Interviewer: The only aromatic residue at this site is a phenylalanine in one of the target's helices. The target is a 3-hydroxymyristoyl/3-hydroxydecanoyl-(acyl carrier protein) dehydratase from Lactobacillales, and the binder is an 84-residue minibinder.

Target sequence: MKKFSKAISLGNPTFPGALTVEALAQTGAVALLSMPEFKGKTAYFGGIKKARYRRMVRPGDQLRLEVTLDRLRGPIGTGKGIVWVGDKKATTAELTFIIGD

Starting binder: MKVLAIINLGSDIKLIRIFFKILRKALKKIPSKVGDKPKKFEVSEKGDEKDYKYDIYVYKDKGKYKIIIKNRKDPSSSLEMEIE

Computed backbone of the complex, before any changes:
């Protein structure tokens, strides 16, 4: 029975890295949608490559997110993201976005 | 293009998702002309028993687009974003 681990929620031990990658993806999507030619459109998250989780992020941390977006190829955007806590990398990933209505 | 964001996590890390929901709503409300004086407006998002309210500040600084989101219940919990 795995009821205990679900009921306890273990502080979301399986999701801290996923939350940081989600933050990188959302940061990139917002930047894309802030461009005049894409304002009002929707950015869909297309995927993650080469995600590396070096350190856990904890409540109370200050995250610094750096997302560098490559040139678009049609409706597809790509980029690289880094999450910093202090002077140390917590997460790195390559991101893909799809822009549509 | 490069985007920098600073997120100050509070005690509830799931607020990250709320920040981005609020930010996407704010993008629809940002006026087409943004000067170097911050424009302030309010955006809300549903919670369990009451809506969460956030203050959004949008302005240009040295040619860069700045967005600041502050949680009214916990001002130490915030998001800042800078877009070139």
């Amino acid at each position: 029975m795995k009821k205990f681990s679900k009921a306890i929620s273990l502080g979301n031990p399986t999701f801290p890295g996923a939350l940081t990658v989600e933050a990188l993806a959302q940061t990139g999507a917002v930047a894309l949608l802030s461009m005049p030619e894409f304002k009002g459109k929707t950015a869909y998250f297309g995927g993650i490559k080469k995600a590396r989780y070096r350190r856990m992020v904890r409540p109370g941390d200050q995250l610094r997110l750096e997302v560098t977006l490559d040139r678009l190829r049609g409706p597809i955007g790509t980029g690289k993201g880094i999450v910093w806590v202090g002077d140390k990398k917590a997460t790195t990933a390559e991101l893909t976005f799809i822009i549509g209505d | 293009m490069k985007v920098l964001a600073i997120i100050n996590l509070g005690s509830d890390i799931k607020l990250i998702r709320i920040f981005f929901k609020i930010l996407r709503k704010a993008l629809k409300k940002i006026p087409s002309k943004v000067g170097d004086k911050p424009k302030k407006f309010e955006v809300s998002e549903k919670g369990d028993e009451k809506d969460y309210k956030y203050d959004i500040y949008v302005y240009k600084d040295k040619g860069k687009y700045k967005i600041i989101i502050k949680n009214r219940k916990d001002p130490s919990s915030s998001l800042e974003m800078e877009i070139e």

How do they meet?

Designer: The binder's first strand pairs with the target's strand around Leu63 to Val67, while its first helix lies against the target's helical surface from Leu19 to Val30. These structures and outcomes are all model predictions, and experiments might disagree. Each design mutates the binder and is compared with the incumbent, the best so far.

Interviewer: Tell me what alanine in place of Val3, glutamine in place of Ala5 and Asn8, and lysine in place of Leu23 do to affinity.

Designer: They lower it sharply, by prediction, and no reliable pose emerges. Val3 packed against the target's Thr27 and Ala31, and Leu23 against its Val30. Shrinking one and charging the other probably spoils that hydrophobic fit.

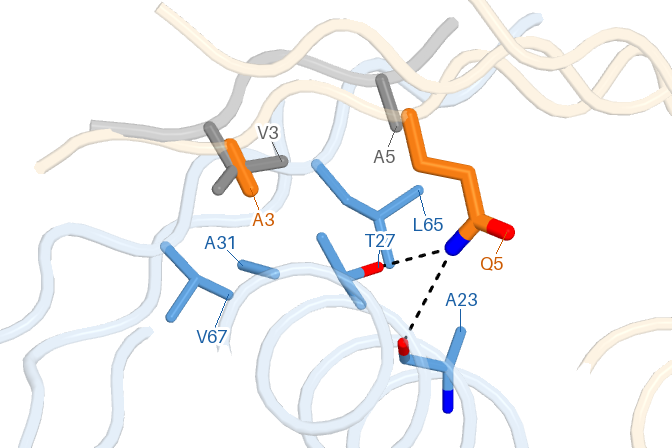
Alanine in place of Val3 and glutamine in place of Ala5 near the target's Thr27, Ala31 and Leu65, with old side chains gray, new ones orange and target residues blue. Here and below, any dashes link polar atoms that lie close in one sampled model; the text counts only contacts that most of the models share.

Interviewer: What is your best estimate for asparagine in place of Lys2, glutamine in place of Val3, tryptophan in place of Ala5 and histidine in place of Leu9?

Designer: Binding weakens greatly, by this estimate, with no dependable pose. Val3 and Ala5 made backbone hydrogen bonds to the target's Val67 and Leu65. A polar group and a bulky ring may fit poorly beneath that pairing.

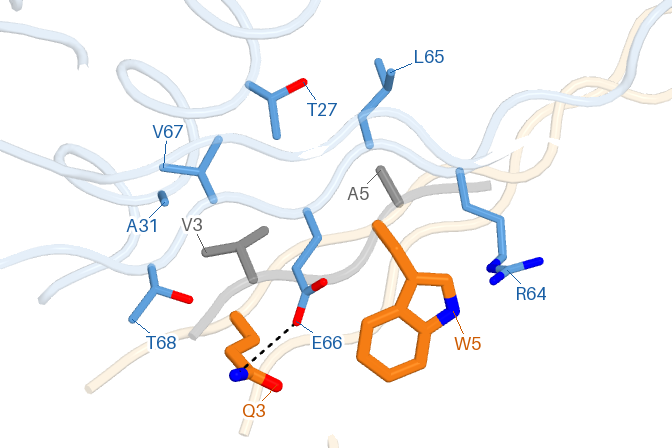
Glutamine in place of Val3 and tryptophan in place of Ala5, near the target's Thr27, Leu65 and Val67.

Interviewer: Would glutamate in place of Lys2, asparagine in place of Ile6, lysine in place of Ile7 and alanine in place of Phe20 be a gain or a loss?

Designer: A large predicted loss, and the placement becomes uncertain. Ile7 rested on the target's Leu65, and Phe20 covered its Ala23, Gln26 and Thr27. Both the strand and the helix give up nonpolar surface, so either could be responsible.

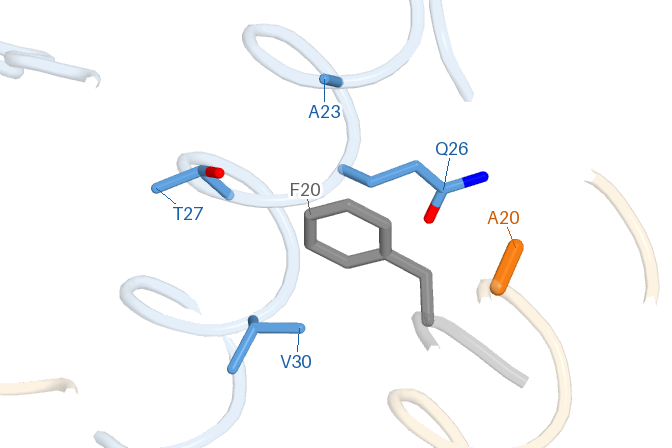
Alanine in place of Phe20, overlaid on the earlier pose by the target's Ala23, Gln26 and Thr27.

Interviewer: With isoleucine in place of Ala5, leucine in place of Met81 and lysine in place of Ile83, does it bind more or less avidly?

Designer: Apparently neither; predicted binding looks unchanged, so the incumbent stays. Ile5 adds packing on the target's Thr27 and Leu65, but Val3 and position 81 both lose Thr27. Position 83 moves from the target's Ala31 to Ser34. These changes may cancel.

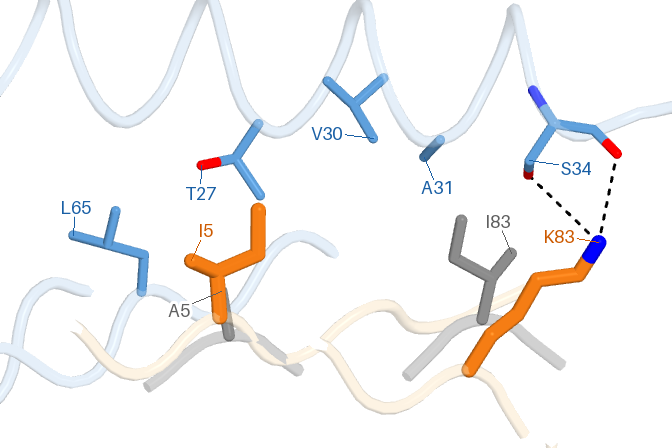
Isoleucine in place of Ala5 and lysine in place of Ile83, near the target's Thr27, Ser34 and Leu65.

Interviewer: Do glutamate in place of Ile6, glutamine in place of Gly10 and Phe20, and methionine in place of Ile83 leave affinity intact?

Designer: No, predicted affinity drops steeply, without a convincing pose. Ile6 lay against the target's Gln62, and Gly10 bonded to its Gly60 backbone. Polar replacements for Ile6 and the Phe20 ring plausibly cost packing.

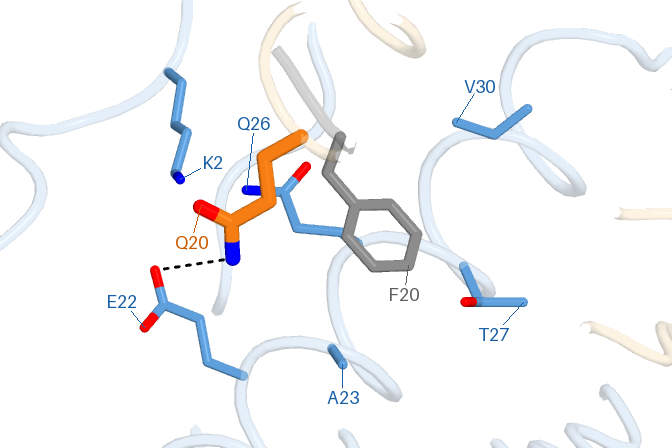
Glutamine in place of Phe20, near the target's Ala23, Gln26 and Thr27.

Interviewer: Isoleucine in place of Met1, alanine in place of Leu4 and glutamine in place of Phe20: good idea or bad idea for binding?

Designer: Bad idea, as modelled; binding drops. Ile1 keeps the target's Met35 and Leu69 but misses Ala31 and Leu32, which the longer methionine reached. Ala4 loses the target's Glu66, and Gln20 trades its Ala23 and Thr27 for Glu22.

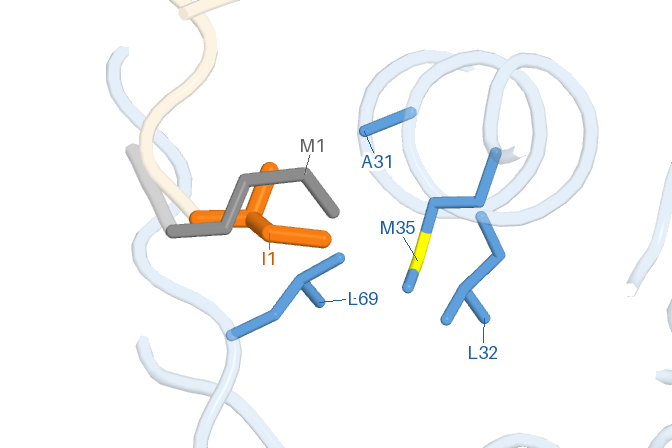
Isoleucine in place of Met1, among the target's Ala31, Leu32, Met35 and Leu69.

Interviewer: Tell me what valine in place of Ala5, lysine in place of Arg17, aspartate in place of Glu45 and isoleucine in place of Met81 do.

Designer: They leave predicted affinity about level, and aren't kept. Lys17 preserves the salt bridge to the target's Glu22, suggesting either positive side chain serves. Val5 picks up the target's Thr27 as position 81 loses it. Position 45 has no lasting contact.

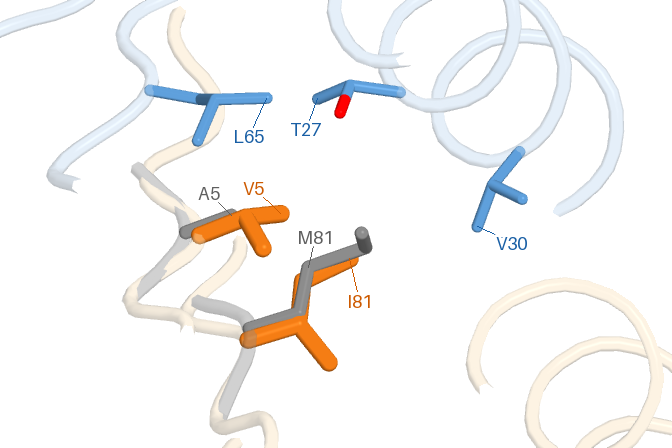
Valine in place of Ala5 and isoleucine in place of Met81, near the target's Thr27, Val30 and Leu65.

Interviewer: Would you estimate that leucine in place of Met1, asparagine in place of Leu9, methionine in place of Ile13 and threonine in place of Phe20 strengthen, weaken or preserve binding?

Designer: They weaken it, by this estimate. Leu1 misses the target's Leu32, Asn9 only grazes its Gly60 and Asp61, and Arg17 loses its salt bridge. Met13 shifts to the target's Phe15 and Leu63. Thr20 hydrogen-bonds to the target's Gln26 but covers much less helix than the ring did.

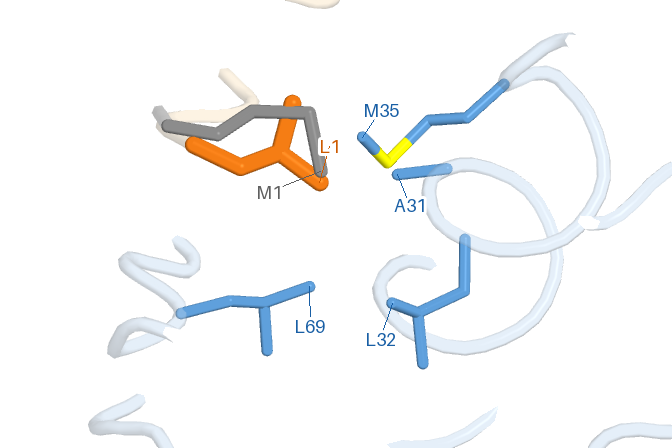
Leucine in place of Met1, among the target's Ala31, Leu32, Met35 and Leu69.

Interviewer: Would glutamate in place of Met1 and Pro31, valine in place of Ile7 and phenylalanine in place of Met81 be a gain or a loss?

Designer: A heavy loss is predicted, with no trustworthy pose. A charge is likely unwelcome among the target's Leu32, Met35 and Leu69, where Met1 sat, and Val7 has less reach toward its Leu65.

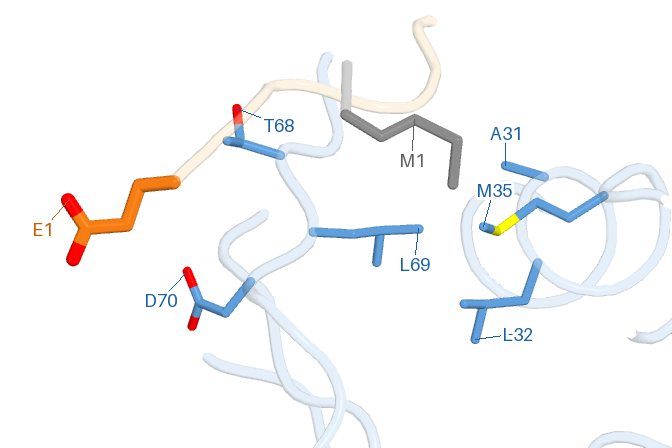
Glutamate in place of Met1, overlaid on the earlier pose by the target's Leu32, Met35 and Leu69.

Interviewer: After serine in place of Asn8, lysine in place of Leu9 and valine in place of Leu27, does it bind more or less avidly?

Designer: More avidly, the prediction suggests, and this becomes the incumbent. Val27 packs on the target's Leu33 and Ser34, where leucine met Val30. The binder's loop gives up the bonds from positions 9 and 10 to the target's Gly60 and Asp61, while Ile7 and Ser8 make backbone hydrogen bonds to its Gln62. Ala5 and Ile6 also gain packing. The binder may simply seat better, but no single mutation can take the credit.

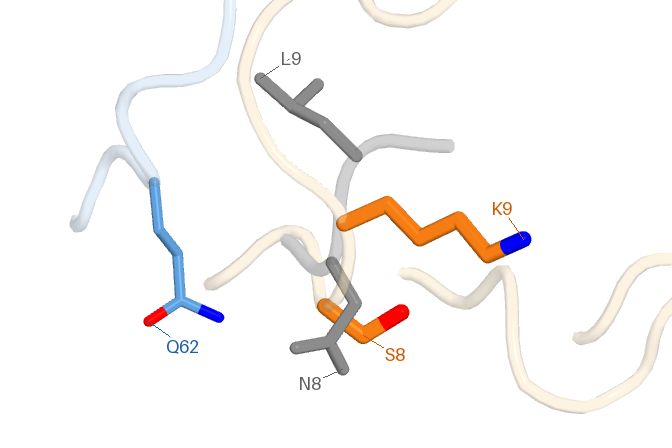
Lysine in place of Leu9 and serine in place of Asn8 by the target's Gln62, with the old binder overlaid on the new pose.

Interviewer: Do methionine in place of Ser11, serine in place of Asp12, alanine in place of Ile13 and leucine in place of Ile56 leave that affinity intact?

Designer: Predicted affinity actually increases, so these carry forward too. Ala13 sits on the target's Phe15 and Leu19, where isoleucine met Pro16 and Leu19, and Ile7 gains packing on its Leu63 and Leu65. Yet Ser11's hydrogen bonds to the target's loop vanish, and Met11, Ser12 and Leu56 make no stable contact. The contacts only partly explain the gain.

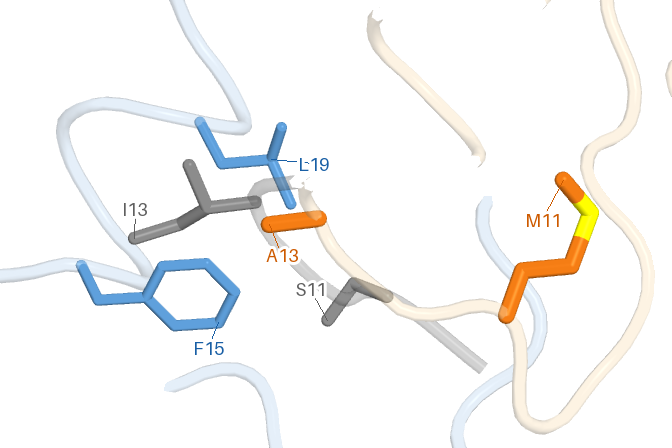
Methionine in place of Ser11 and alanine in place of Ile13 near the target's Phe15 and Leu19, with the old binder overlaid on the new pose.

Interviewer: Valine in place of Phe20, aspartate in place of Lys29 and leucine in place of Tyr65: good idea or bad?

Designer: Bad idea; modelled binding falls a long way and the pose shifts. Val20 keeps only the target's Gln26, and Ile30 loses a backbone hydrogen bond to its Lys39. I suspect the missing ring, since the other mutated positions hardly met the target.

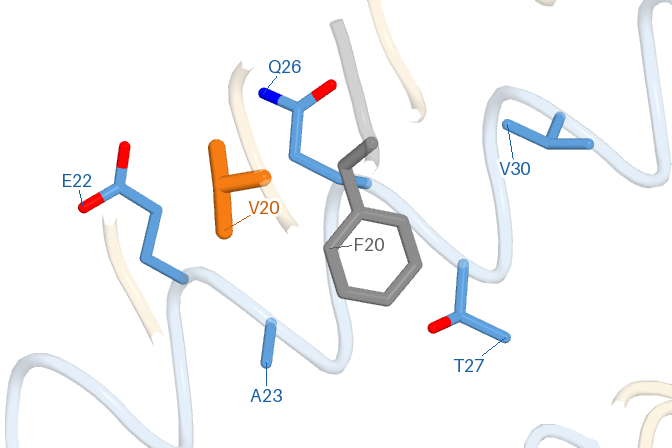
Valine in place of Phe20, near the target's Ala23, Gln26 and Thr27.

Interviewer: Tell me what asparagine in place of Arg17 and Tyr65, glutamine in place of Arg24 and tyrosine in place of Val27 do to affinity.

Designer: They lower it, in the prediction. Neutral Asn17 cannot form the salt bridge to the target's Glu22. Gln24 still bonds to the target's Gln26 but leaves Leu33. Tyr27 touches only that leucine, losing Val30 and Ser34, perhaps because it is too bulky.

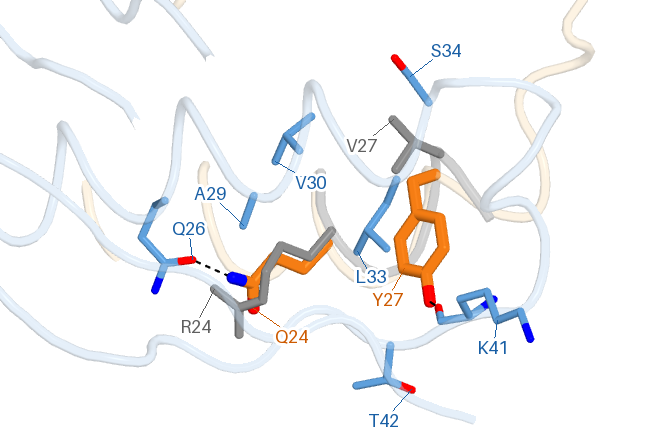
Tyrosine in place of Val27 and glutamine in place of Arg24, near the target's Gln26, Val30 and Leu33.

Interviewer: What is your estimate for proline in place of Ala13, aspartate in place of Ser32 and leucine in place of Tyr65?

Designer: Binding is preserved, by this estimate, and the incumbent stands. Pro13 keeps the target's Phe15 and Leu19. Asp32 adds a salt bridge to its Lys39 without evident benefit, as is common for exposed charges. Leu65 appears tolerated on the binder, so it probably did not drive the earlier drop.

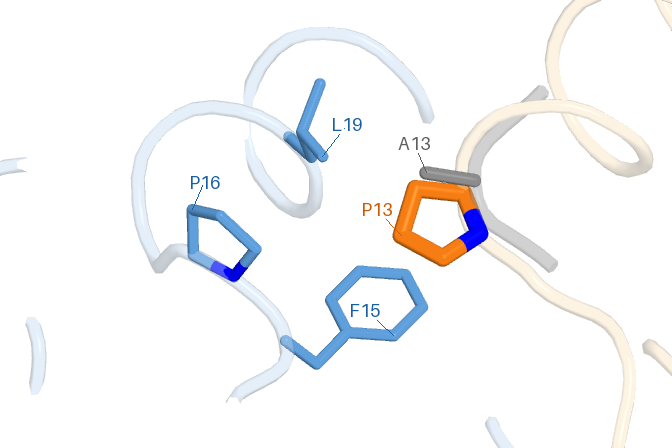
Proline in place of Ala13, beside the target's Phe15, Pro16 and Leu19.

Interviewer: Would glutamate in place of Ala5, methionine in place of Ile7, isoleucine in place of Phe20 and tyrosine in place of Lys29 be a gain or a loss?

Designer: A large computed loss, with a different pose. Positions 5 and 7 lose their backbone bonds to the target's Leu65 and Leu63, and Ile20 slides toward its Leu19 and Glu22. A charge facing the hydrophobic interface may help unzip the strands.

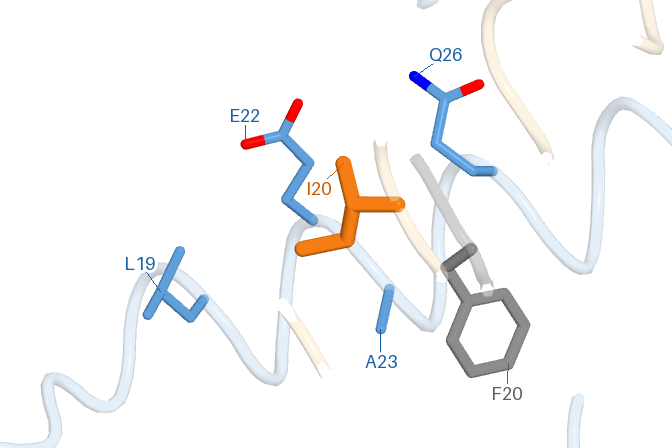
Isoleucine in place of Phe20 near the target's Leu19, Glu22 and Ala23, with the old binder overlaid on the new pose.

Interviewer: With isoleucine in place of Leu4 and Phe20, threonine in place of Ile6 and valine in place of Ser32, does it bind more or less avidly?

Designer: Less avidly, as modelled. Ile20 holds the target's Ala23 and Gln26 but misses Thr27, and Thr6 only brushes its Gln62 and Arg64. New packing by Ile4 on the target's Arg64 and Val32 on its Pro36 apparently cannot compensate.

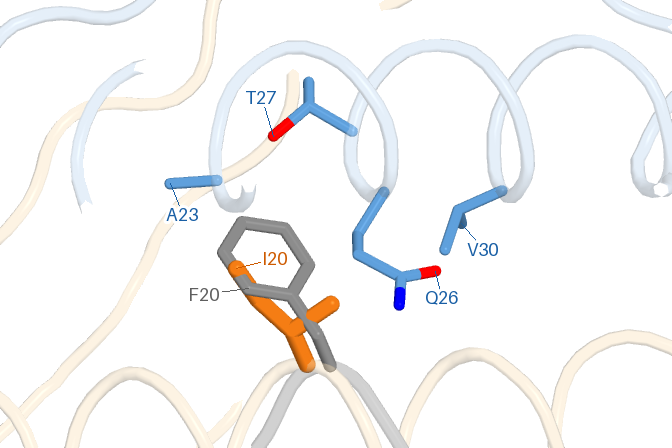
Isoleucine in place of Phe20, near the target's Ala23, Gln26 and Thr27.

Interviewer: Do alanine in place of Ile6, threonine in place of Ile7 and glycine in place of Phe20 leave affinity intact?

Designer: No, predicted affinity plunges. Thr7 adds hydrogen bonds to the target's Gln62 and Leu63 but stops packing on its Leu63 and Leu65. Ala6 and Gly20 scarcely reach the target. The polar contacts seem a poor exchange for buried surface.

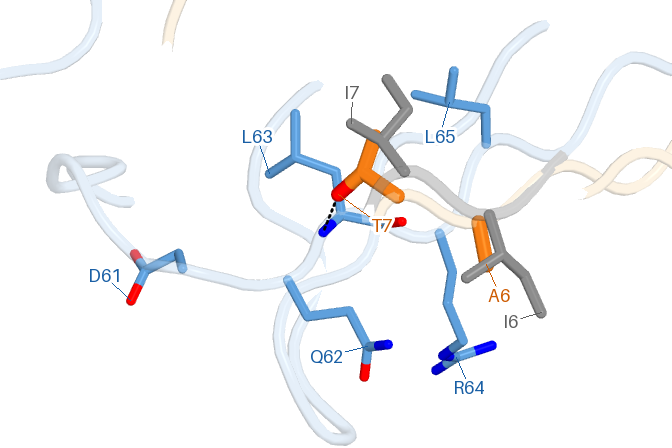
Threonine in place of Ile7 and alanine in place of Ile6, along the target's Gln62 to Leu65.

Interviewer: Methionine in place of Lys2, histidine in place of Ile7, tyrosine in place of Val27 and valine in place of Pro31: good idea or bad?

Designer: Bad idea; expected binding falls severely, and no pose is credible. Met2 cannot keep the incumbent's salt bridge to the target's Glu66, and rings at positions 7 and 27 may not fit where branched side chains nestled.

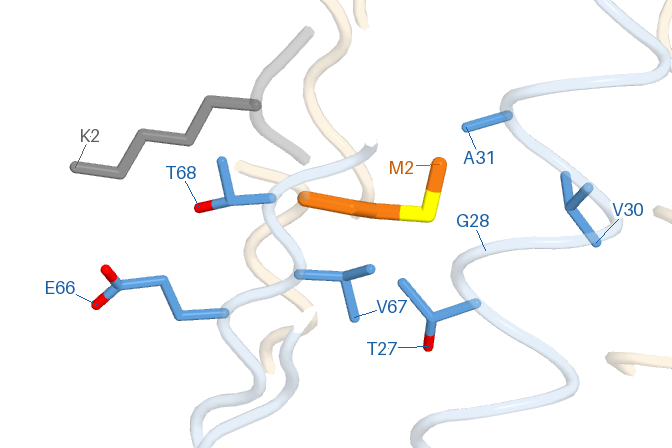
Methionine in place of Lys2, overlaid on the earlier pose by the target's Glu66, Val67 and Thr68.

Interviewer: Which design is best overall?

Designer: The incumbent carrying Ser8, Lys9, Met11, Ser12, Ala13, Val27 and Leu56. It is predicted to bind far better than the start, with a confidently modelled interface.

Final binder: MKVLAIISKGMSAKLIRIFFKILRKAVKKIPSKVGDKPKKFEVSEKGDEKDYKYDLYVYKDKGKYKIIIKNRKDPSSSLEMEIE

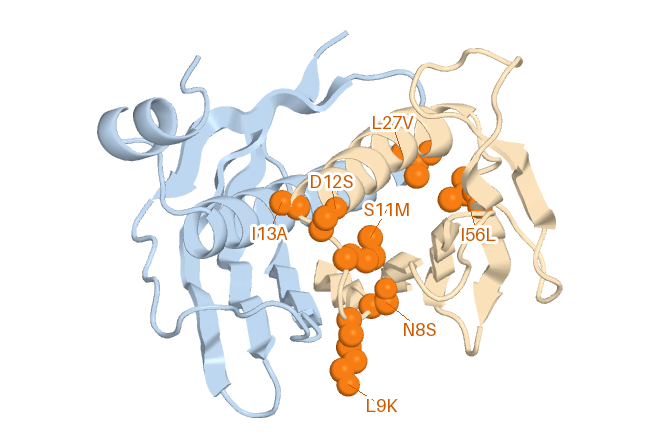
The final complex, with the target pale blue, the binder pale orange and side chains that differ from the start as orange spheres.

Interviewer: So what does this target want from a binder?

Designer: The predictions favor a strand paired with the target's Leu63 to Leu69, with hydrophobic side chains along it: flexible methionine at binder position 1, valine at 3, alanine or a branched nonpolar residue at 5, and isoleucine at 6 and 7. On the binder's helix they favor Phe20 over the target's Ala23, Gln26 and Thr27, Leu23 on its Val30, and compact residues at 13 and 27. Positive charges at binder positions 2 and 17 complement the target's Glu66 and Glu22.

Avoid polar or charged residues on the strand's buried face, tyrosine at 27, and shrinking position 20. Every design that replaced Ile7 or Phe20 has weaker predicted binding, although other mutations always came along. Extra hydrogen bonds and peripheral salt bridges appear to matter less than keeping that packing.